# Designing a minibinder against a PemK/MazF family toxin

The target is a type II toxin-antitoxin system PemK/MazF family toxin from Cyanophyceae.

Target sequence: MSEMIKFLSYGDIVLVALPSNQPQGHEQEGKKPAIIVGIPKGVTRYPLILLAPLTSKIGKWALENPLMYPKLSPRVDALPQESVVLLDQIRAVDVKRVISYLGSLTSNEYELIQNGLSKIFNINGA

Starting binder: SYEEDKILAKLLVQKMHGQHKKIVREFEKENGRKVTREEKKELLEEYLDKHAAVFAEVKQYIGEDDILDKIMAD

Structure prediction before any mutation:
Amino acid sequence: MSEMIKFLSYGDIVLVALPSNQPQGHEQEGKKPAIIVGIPKGVTRYPLILLAPLTSKIGKWALENPLMYPKLSPRVDALPQESVVLLDQIRAVDVKRVISYLGSLTSNEYELIQNGLSKIFNINGA
Amino acid sequence: SYEEDKILAKLLVQKMHGQHKKIVREFEKENGRKVTREEKKELLEEYLDKHAAVFAEVKQYIGEDDILDKIMAD
């Protein structure tokens, strides 16, 4: 596998073009900021990554479930508004759907995402 | 494919640019002054040397001068 995809990191913030779905449901579509939450390792068949989209449309649903919807403060280099990460919207995309690099989360910010991911994927059980 | 790899290379140049900006900001904070153009370039060269393997691959799709010009533009 090329060195290039390995240069992407967990916690990178990117603008991505999410495909439309048929039938339509509640999945996010269109140009959205997103967090890289998975980068397949080793030799892979296709250059895919796992993303969780962001939204600045924050309601009580996010505030009452911060494990699934971690909140991110505004940042000069990436996100001008307070946002939540939609960990229930994780999806695989081809890297060609990534439009631009916006910035990267700190380790502390990404730890919130790791905690939610552990629960969604039932890692470390108990 | 070549076109998919070129898209990824362009994305990585954007990331290199953002990381270099962060390095420059930290240098300026540490030294209490604006970076000179020479210092900005030295910091970029040091950064790219630390990431020589990925930089070598990116150069297959985007010329080195174009990469340096884009990152140094700000």
């Amino acid at each position: 596998m090329s060195e290039m995809i390995k240069f992407l990191s967990y916690g990178d913030i990117v603008l991505v073009a999410l495909p439309s779905n048929q039938p339509q449901g509640h999945e996010q579509e269109g140009k959205k900021p997103a967090i890289i939450v998975g980068i397949p390792k080793g030799v892979t068949r296709y250059p895919l990554i796992l993303l969780a989209p962001l939204t600045s449309k924050i309601g009580k649903w996010a505030l009452e479930n911060p494990l699934m919807y971690p909140k991110l403060s505004p940042r000069v280099d990436a996100l001008p508004q307070e946002s939540v990460v939609l960990l229930d919207q994780i999806r695989a995309v081809d890297v060609k759907r990534v439009i631009s690099y916006l910035g990267s989360l700190t380790s502390n910010e990404y730890e919130l995402i790791q905690n939610g991911l552990s629960k969604i994927f039932n890692i470390n059980g108990a | 494919s070549y076109e998919e790899d070129k898209i990824l290379a362009k994305l990585l140049v954007q990331k290199m640019h953002g990381q270099h900006k962060k390095i420059v900001r930290e240098f300026e904070k540490e030294n209490g002054r604006k970076v000179t153009r020479e210092e900005k370039k030295e910091l970029l060269e040091e950064y790219l040397d630390k990431h020589a393997a990925v930089f070598a691959e990116v150069k297959q799709y985007i010329g080195e001068d174009d990469i340096l010009d884009k990152i140094m533009a700000d």

All structures and outcomes here are computed predictions, and none has been measured in an experiment.

## Helix 1 and the target's strand

Q: What does Leu11→Lys, in the binder's first helix, do to the starting design?

A: It is predicted to weaken binding. Leucine rests against target Val98, Ser100 and Tyr101, whereas lysine keeps Val98 and trades the others for Ile99. A charge may be poorly suited to this largely nonpolar patch. The starting design remains the incumbent, the best so far.

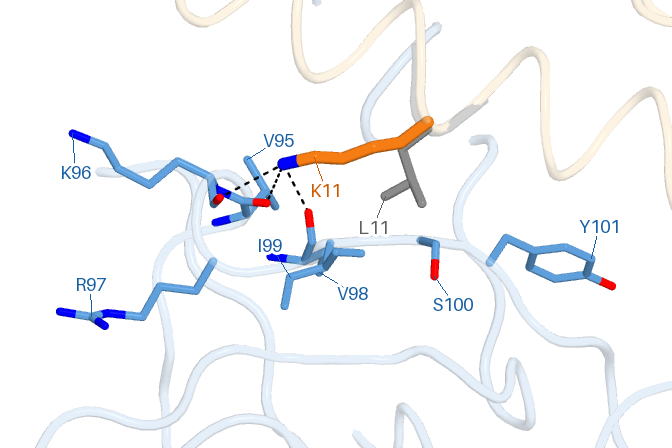
Leu11→Lys beside target residues Val95 through Tyr101, with the old side chain gray, the new one orange and the target blue. Dashes in these pictures mark polar contacts in a single prediction; a bond that most other predictions lack is treated as absent in the text.

Q: How does Leu11→Arg fare in the same place?

A: The calculation disfavors it too. Arginine hydrogen-bonds to the backbone of target Val98 and Ile99 and lies against Ile99 and Ser100, but loses Tyr101. The new bonds apparently do not repay the cost of accommodating a long, charged side chain.

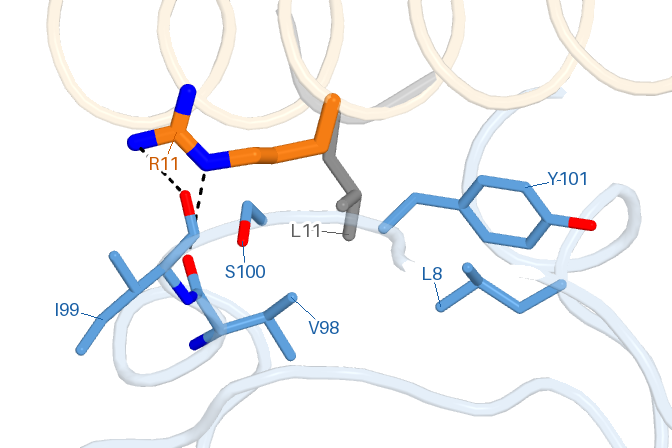
Leu11→Arg with target Leu8 and Val98 through Tyr101.

## Around the target's N-terminal helix

Q: What happens when Met16→Arg in helix 1 accompanies Val54→Met in helix 3?

A: Predicted binding is weaker. Arg16 only grazes target Phe7, which methionine packed against, and Met54 keeps Phe7 but gives up target Glu3 and Met4. Binder Lys15 and His51 also stop packing against Phe7. A looser enclosure of that ring may be responsible, though neither mutation can be singled out.

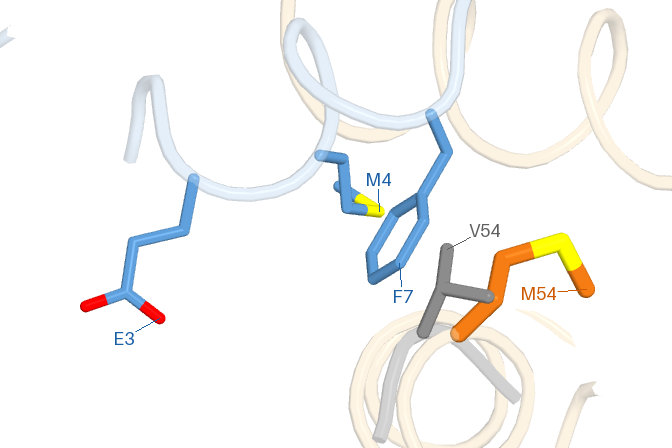
Val54→Met with target Glu3, Met4 and Phe7.

Q: What about Leu8→Lys in helix 1 with Glu57→Gln in helix 3?

A: The pair is expected to hurt badly. In the incumbent, Leu8 covers target Met4 and Ile5, while Glu57 hydrogen-bonds to the backbone of target Glu3 and Met4. The variant cannot be placed reliably, so its contacts are unknown. Burying a charge could be costly, as could removing an acid from the positive end of the target's helix.

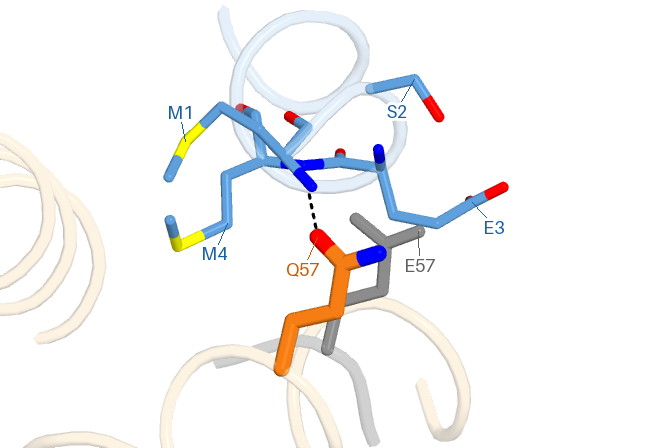
Glu57→Gln with target Met1, Ser2, Glu3 and Met4.

Q: Suppose a trial combines Lys15→Thr in helix 1 with Val54→Trp?

A: Predicted binding is far weaker, and no dependable complex emerges. The incumbent's Lys15 forms a salt bridge with target Asp12 and hydrogen-bonds to target Ser9 and the Phe7 backbone. Threonine is probably too short for that role, and tryptophan may crowd valine's place beside target Met4 and Phe7. Either could account for the loss.

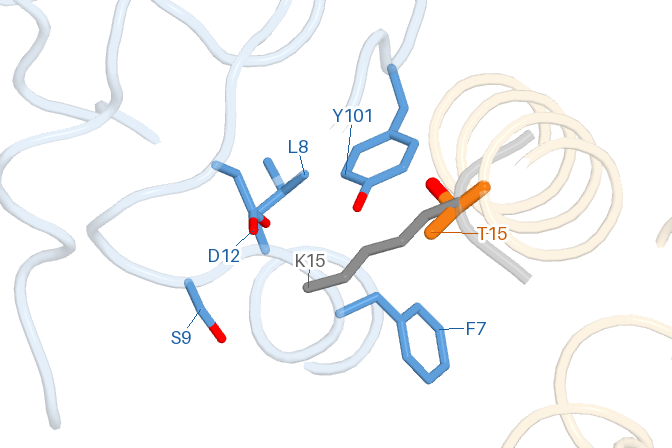
Lys15→Thr with target Phe7, Leu8, Ser9, Asp12 and Tyr101.

## The rim and beyond

Q: Does Asp5→Glu, early in helix 1, make a difference?

A: Predicted binding is essentially unchanged, so the incumbent stays. Aspartate brushes target Met4, and the longer glutamate reaches target Met1, while binder Val54 loses target Glu3. This exchange at the edge seems to count for little.

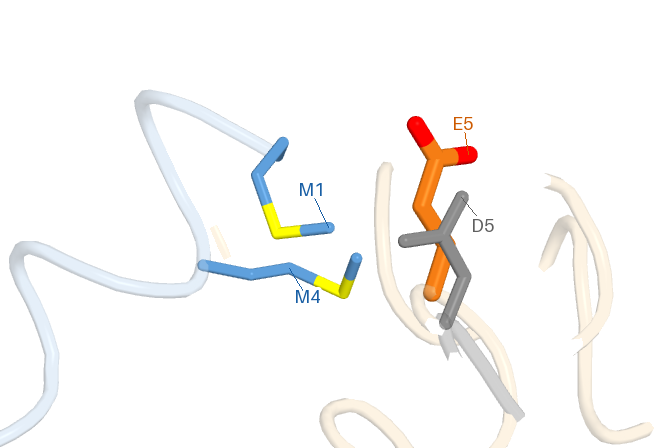
Asp5→Glu with target Met1 and Met4.

Q: And Lys70→Arg, in helix 4?

A: The calculation is indifferent, and the mutation is not kept. Both side chains are positive, and neither makes lasting contact with the target.

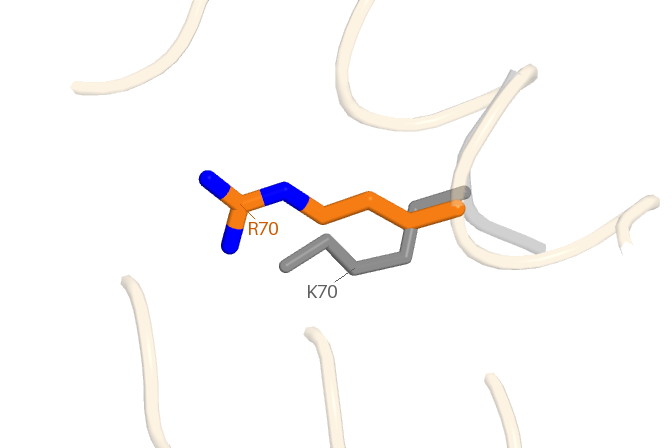
Lys70→Arg, with no target residue near enough to draw.

Q: What follows from Tyr47→Ile in helix 2?

A: It is expected to hurt. Tyrosine only skims target Phe7, and isoleucine has no steady partner on the target, but binder Val54 also loses target Met4. Perhaps the aromatic ring helps position the residues that meet the target.

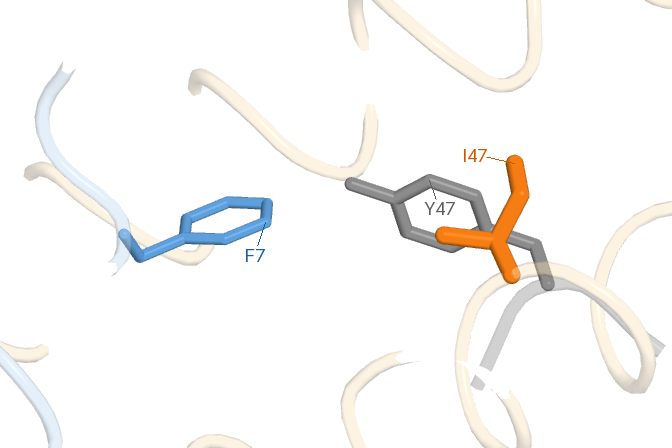
Tyr47→Ile with target Phe7.

## Facing target Met4, Phe7 and Tyr101

Q: How does helix 1 respond to Leu12→Pro with Gln19→Leu?

A: The calculation strongly disfavors the pair and finds no trustworthy arrangement. Leu12 ordinarily sits against target Met4, Phe7 and Leu8, and Gln19 hydrogen-bonds to target Tyr101. Proline probably disrupts the helix, but a leucine side chain cannot make glutamine's bond either, so the blame is uncertain.

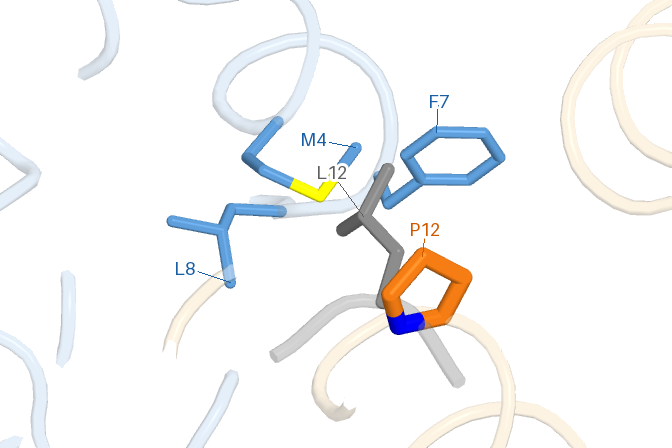
Leu12→Pro with target Met4, Phe7 and Leu8.

Q: What does Leu12→Val do on its own?

A: It is predicted to strengthen binding, and this variant becomes the incumbent. Valine retains target Met4 and Phe7 while letting go of target Leu8. The lost contact does not itself explain a gain, but a smaller nonpolar side chain may let the surfaces settle together more easily.

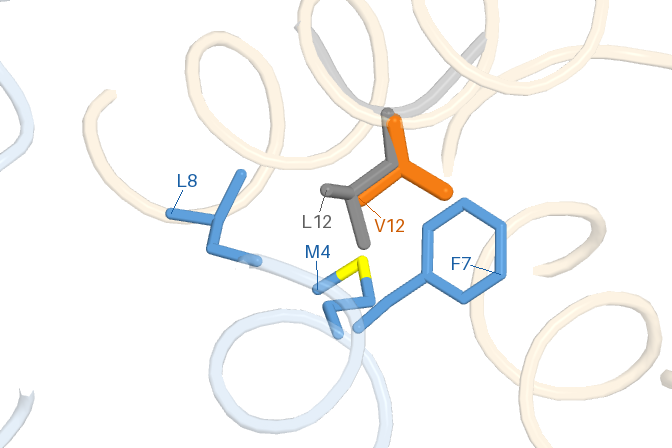
Leu12→Val with target Met4, Phe7 and Leu8.

Q: With Val12 in place, what comes of Gly18→Ser in helix 1 and Val58→Ile in helix 3?

A: Predicted binding is stronger, and both mutations are carried forward. Serine rests on target Tyr101, which glycine scarcely reached, and isoleucine maintains valine's contact with target Met4. Binder Gln14 gains packing against Tyr101, and binder Asp5 against Met4. Fuller packing or a steadier helix without glycine could contribute, but the trial does not separate the mutations.

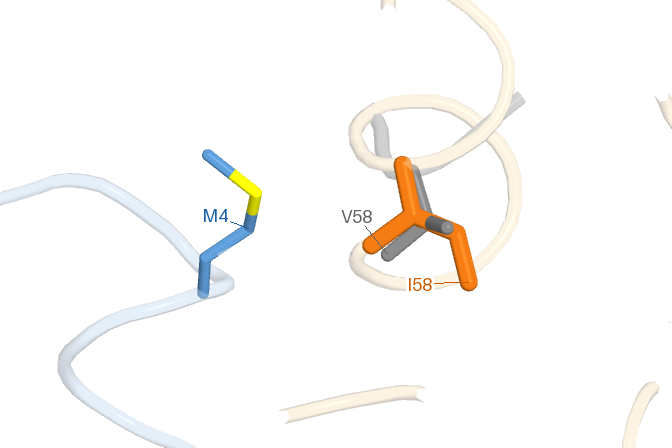
Val58→Ile with target Met4.

Q: Where do Gln14→Ile in helix 1 and Tyr61→Trp in helix 3 lead?

A: Together they are predicted to weaken binding greatly. Isoleucine touches target Val98 and Ser100 but loses glutamine's packing on target Tyr101 and the hydrogen bond to its backbone. Tryptophan meets target Met4, as tyrosine did. Farther off, binder Glu4 loses its salt bridge to target Lys96. The missing polar links are a plausible cause, though neither mutation is tested alone.

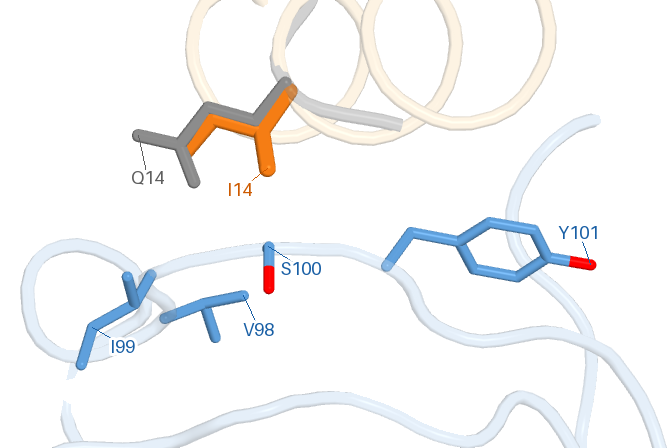
Gln14→Ile with target Val98 through Tyr101, the old binder superimposed on the new pose.

Q: What if helix 1 takes both Leu11→Val and Lys15→Asp?

A: This is expected to hurt severely, and the binder's placement becomes uncertain. In the incumbent, Leu11 touches target Val98 and Ser100, and Lys15 pairs with target Asp12. Aspartate would set one negative charge against another, making it the likelier culprit, although valine's share is unknown.

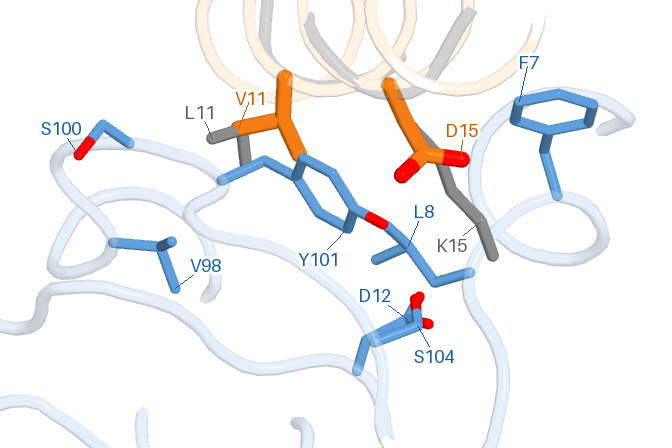
Lys15→Asp and Leu11→Val, overlaid on the earlier design's pose, with target residues including Phe7, Asp12, Val98 and Tyr101.

Q: How does the reversal Val12→Leu fare in the present incumbent?

A: The calculation disfavors it, so valine stays. Leucine regains target Leu8, but binder Asp5 and Glu57 stop packing on target Met4, and binder Gln14 on target Tyr101. This supports the idea that extra bulk here compromises the fit elsewhere.

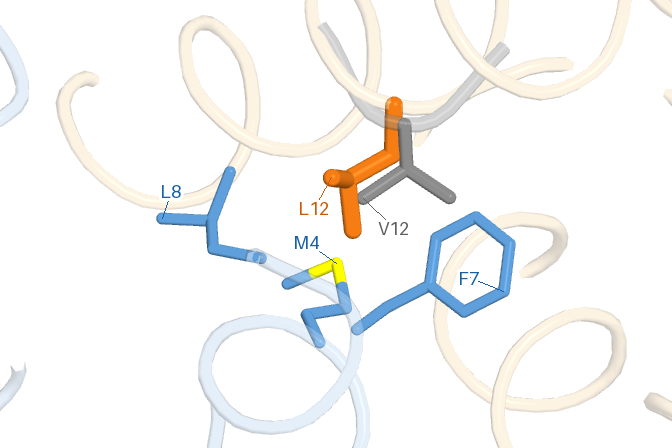
Val12→Leu with target Met4, Phe7 and Leu8.

## The binder's second helix

Q: What is the effect of Glu38→Ala in helix 2?

A: Predicted binding stays about level, and the incumbent stands. Neither residue holds a contact with the target. Binder Gln14 loses its packing on target Tyr101 here too, which suggests that this contact alone is not decisive.

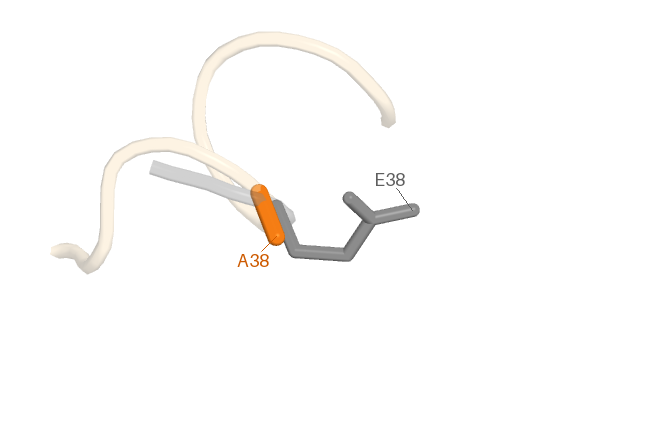
Glu38→Ala, with no target residue within drawing range.

## Helix 1 opposite target Val95 to Tyr101

Q: What does the calculation make of Leu11→Ala?

A: It favors the mutation, which joins the incumbent. Alanine keeps target Ser100 and releases Val98. Binder Ile7 moves from target Lys96 to Ile99, binder Leu8 gains target Val95, and binder Glu4 no longer sits near the like charge of target Asp94. A small side chain may let the helix seat more comfortably, consistent with the losses for long lysine and arginine.

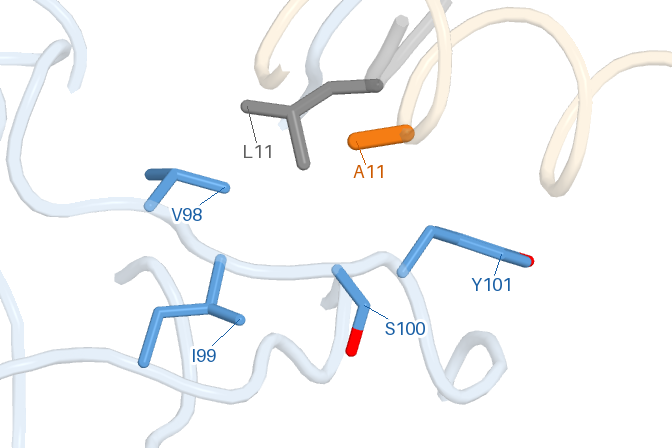
Leu11→Ala with target Val98, Ile99, Ser100 and Tyr101.

Q: And Leu8→Pro, one helical turn away?

A: Predicted binding is much weaker, so leucine stays. It spans target Met4 and Val95, whereas proline touches Val95 and Lys96 and abandons Met4. Lacking a backbone amide hydrogen, proline probably also distorts the helix.

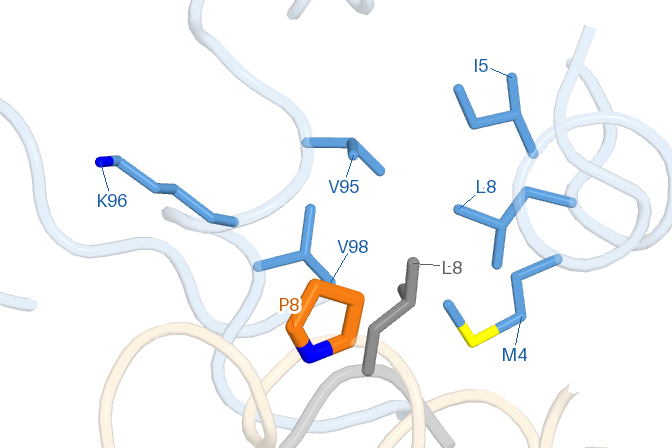
Leu8→Pro with target Met4, Ile5, Leu8, Val95, Lys96 and Val98.

## The whole interface

The best design carries Leu11→Ala, Leu12→Val, Gly18→Ser and Val58→Ile. Its predicted binding is far stronger than that of the start, and its interface is modelled with confidence.

Final binder: SYEEDKILAKAVVQKMHSQHKKIVREFEKENGRKVTREEKKELLEEYLDKHAAVFAEIKQYIGEDDILDKIMAD

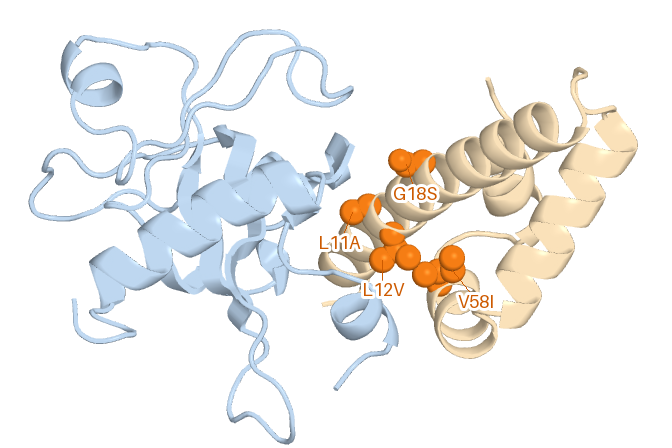
The final complex, with the target pale blue, the binder pale orange and side chains that differ from the start as orange spheres.

The predictions favor nonpolar cover for target Met4 and Phe7, supplied by binder Leu8, Val12, Met16, Val54 and Ile58. Compact side chains suit the middle of helix 1, where Ala11 and Val12 each outperform leucine. Ser18, against target Tyr101, is supported only in combination with Ile58.

The favored designs also keep their polar links: binder Lys15 to target Asp12 and Ser9, binder Glu4 to target Lys96, and binder Gln14 and Glu57 to the target's backbone at Tyr101 and Glu3. The evidence for these comes from paired mutations, so their individual worth is uncertain.

The predictions argue against long positive side chains at binder position 11, proline within helix 1, and changes that uncover target Met4 or Phe7. They also favor tyrosine over isoleucine at binder position 47, although it hardly meets the target.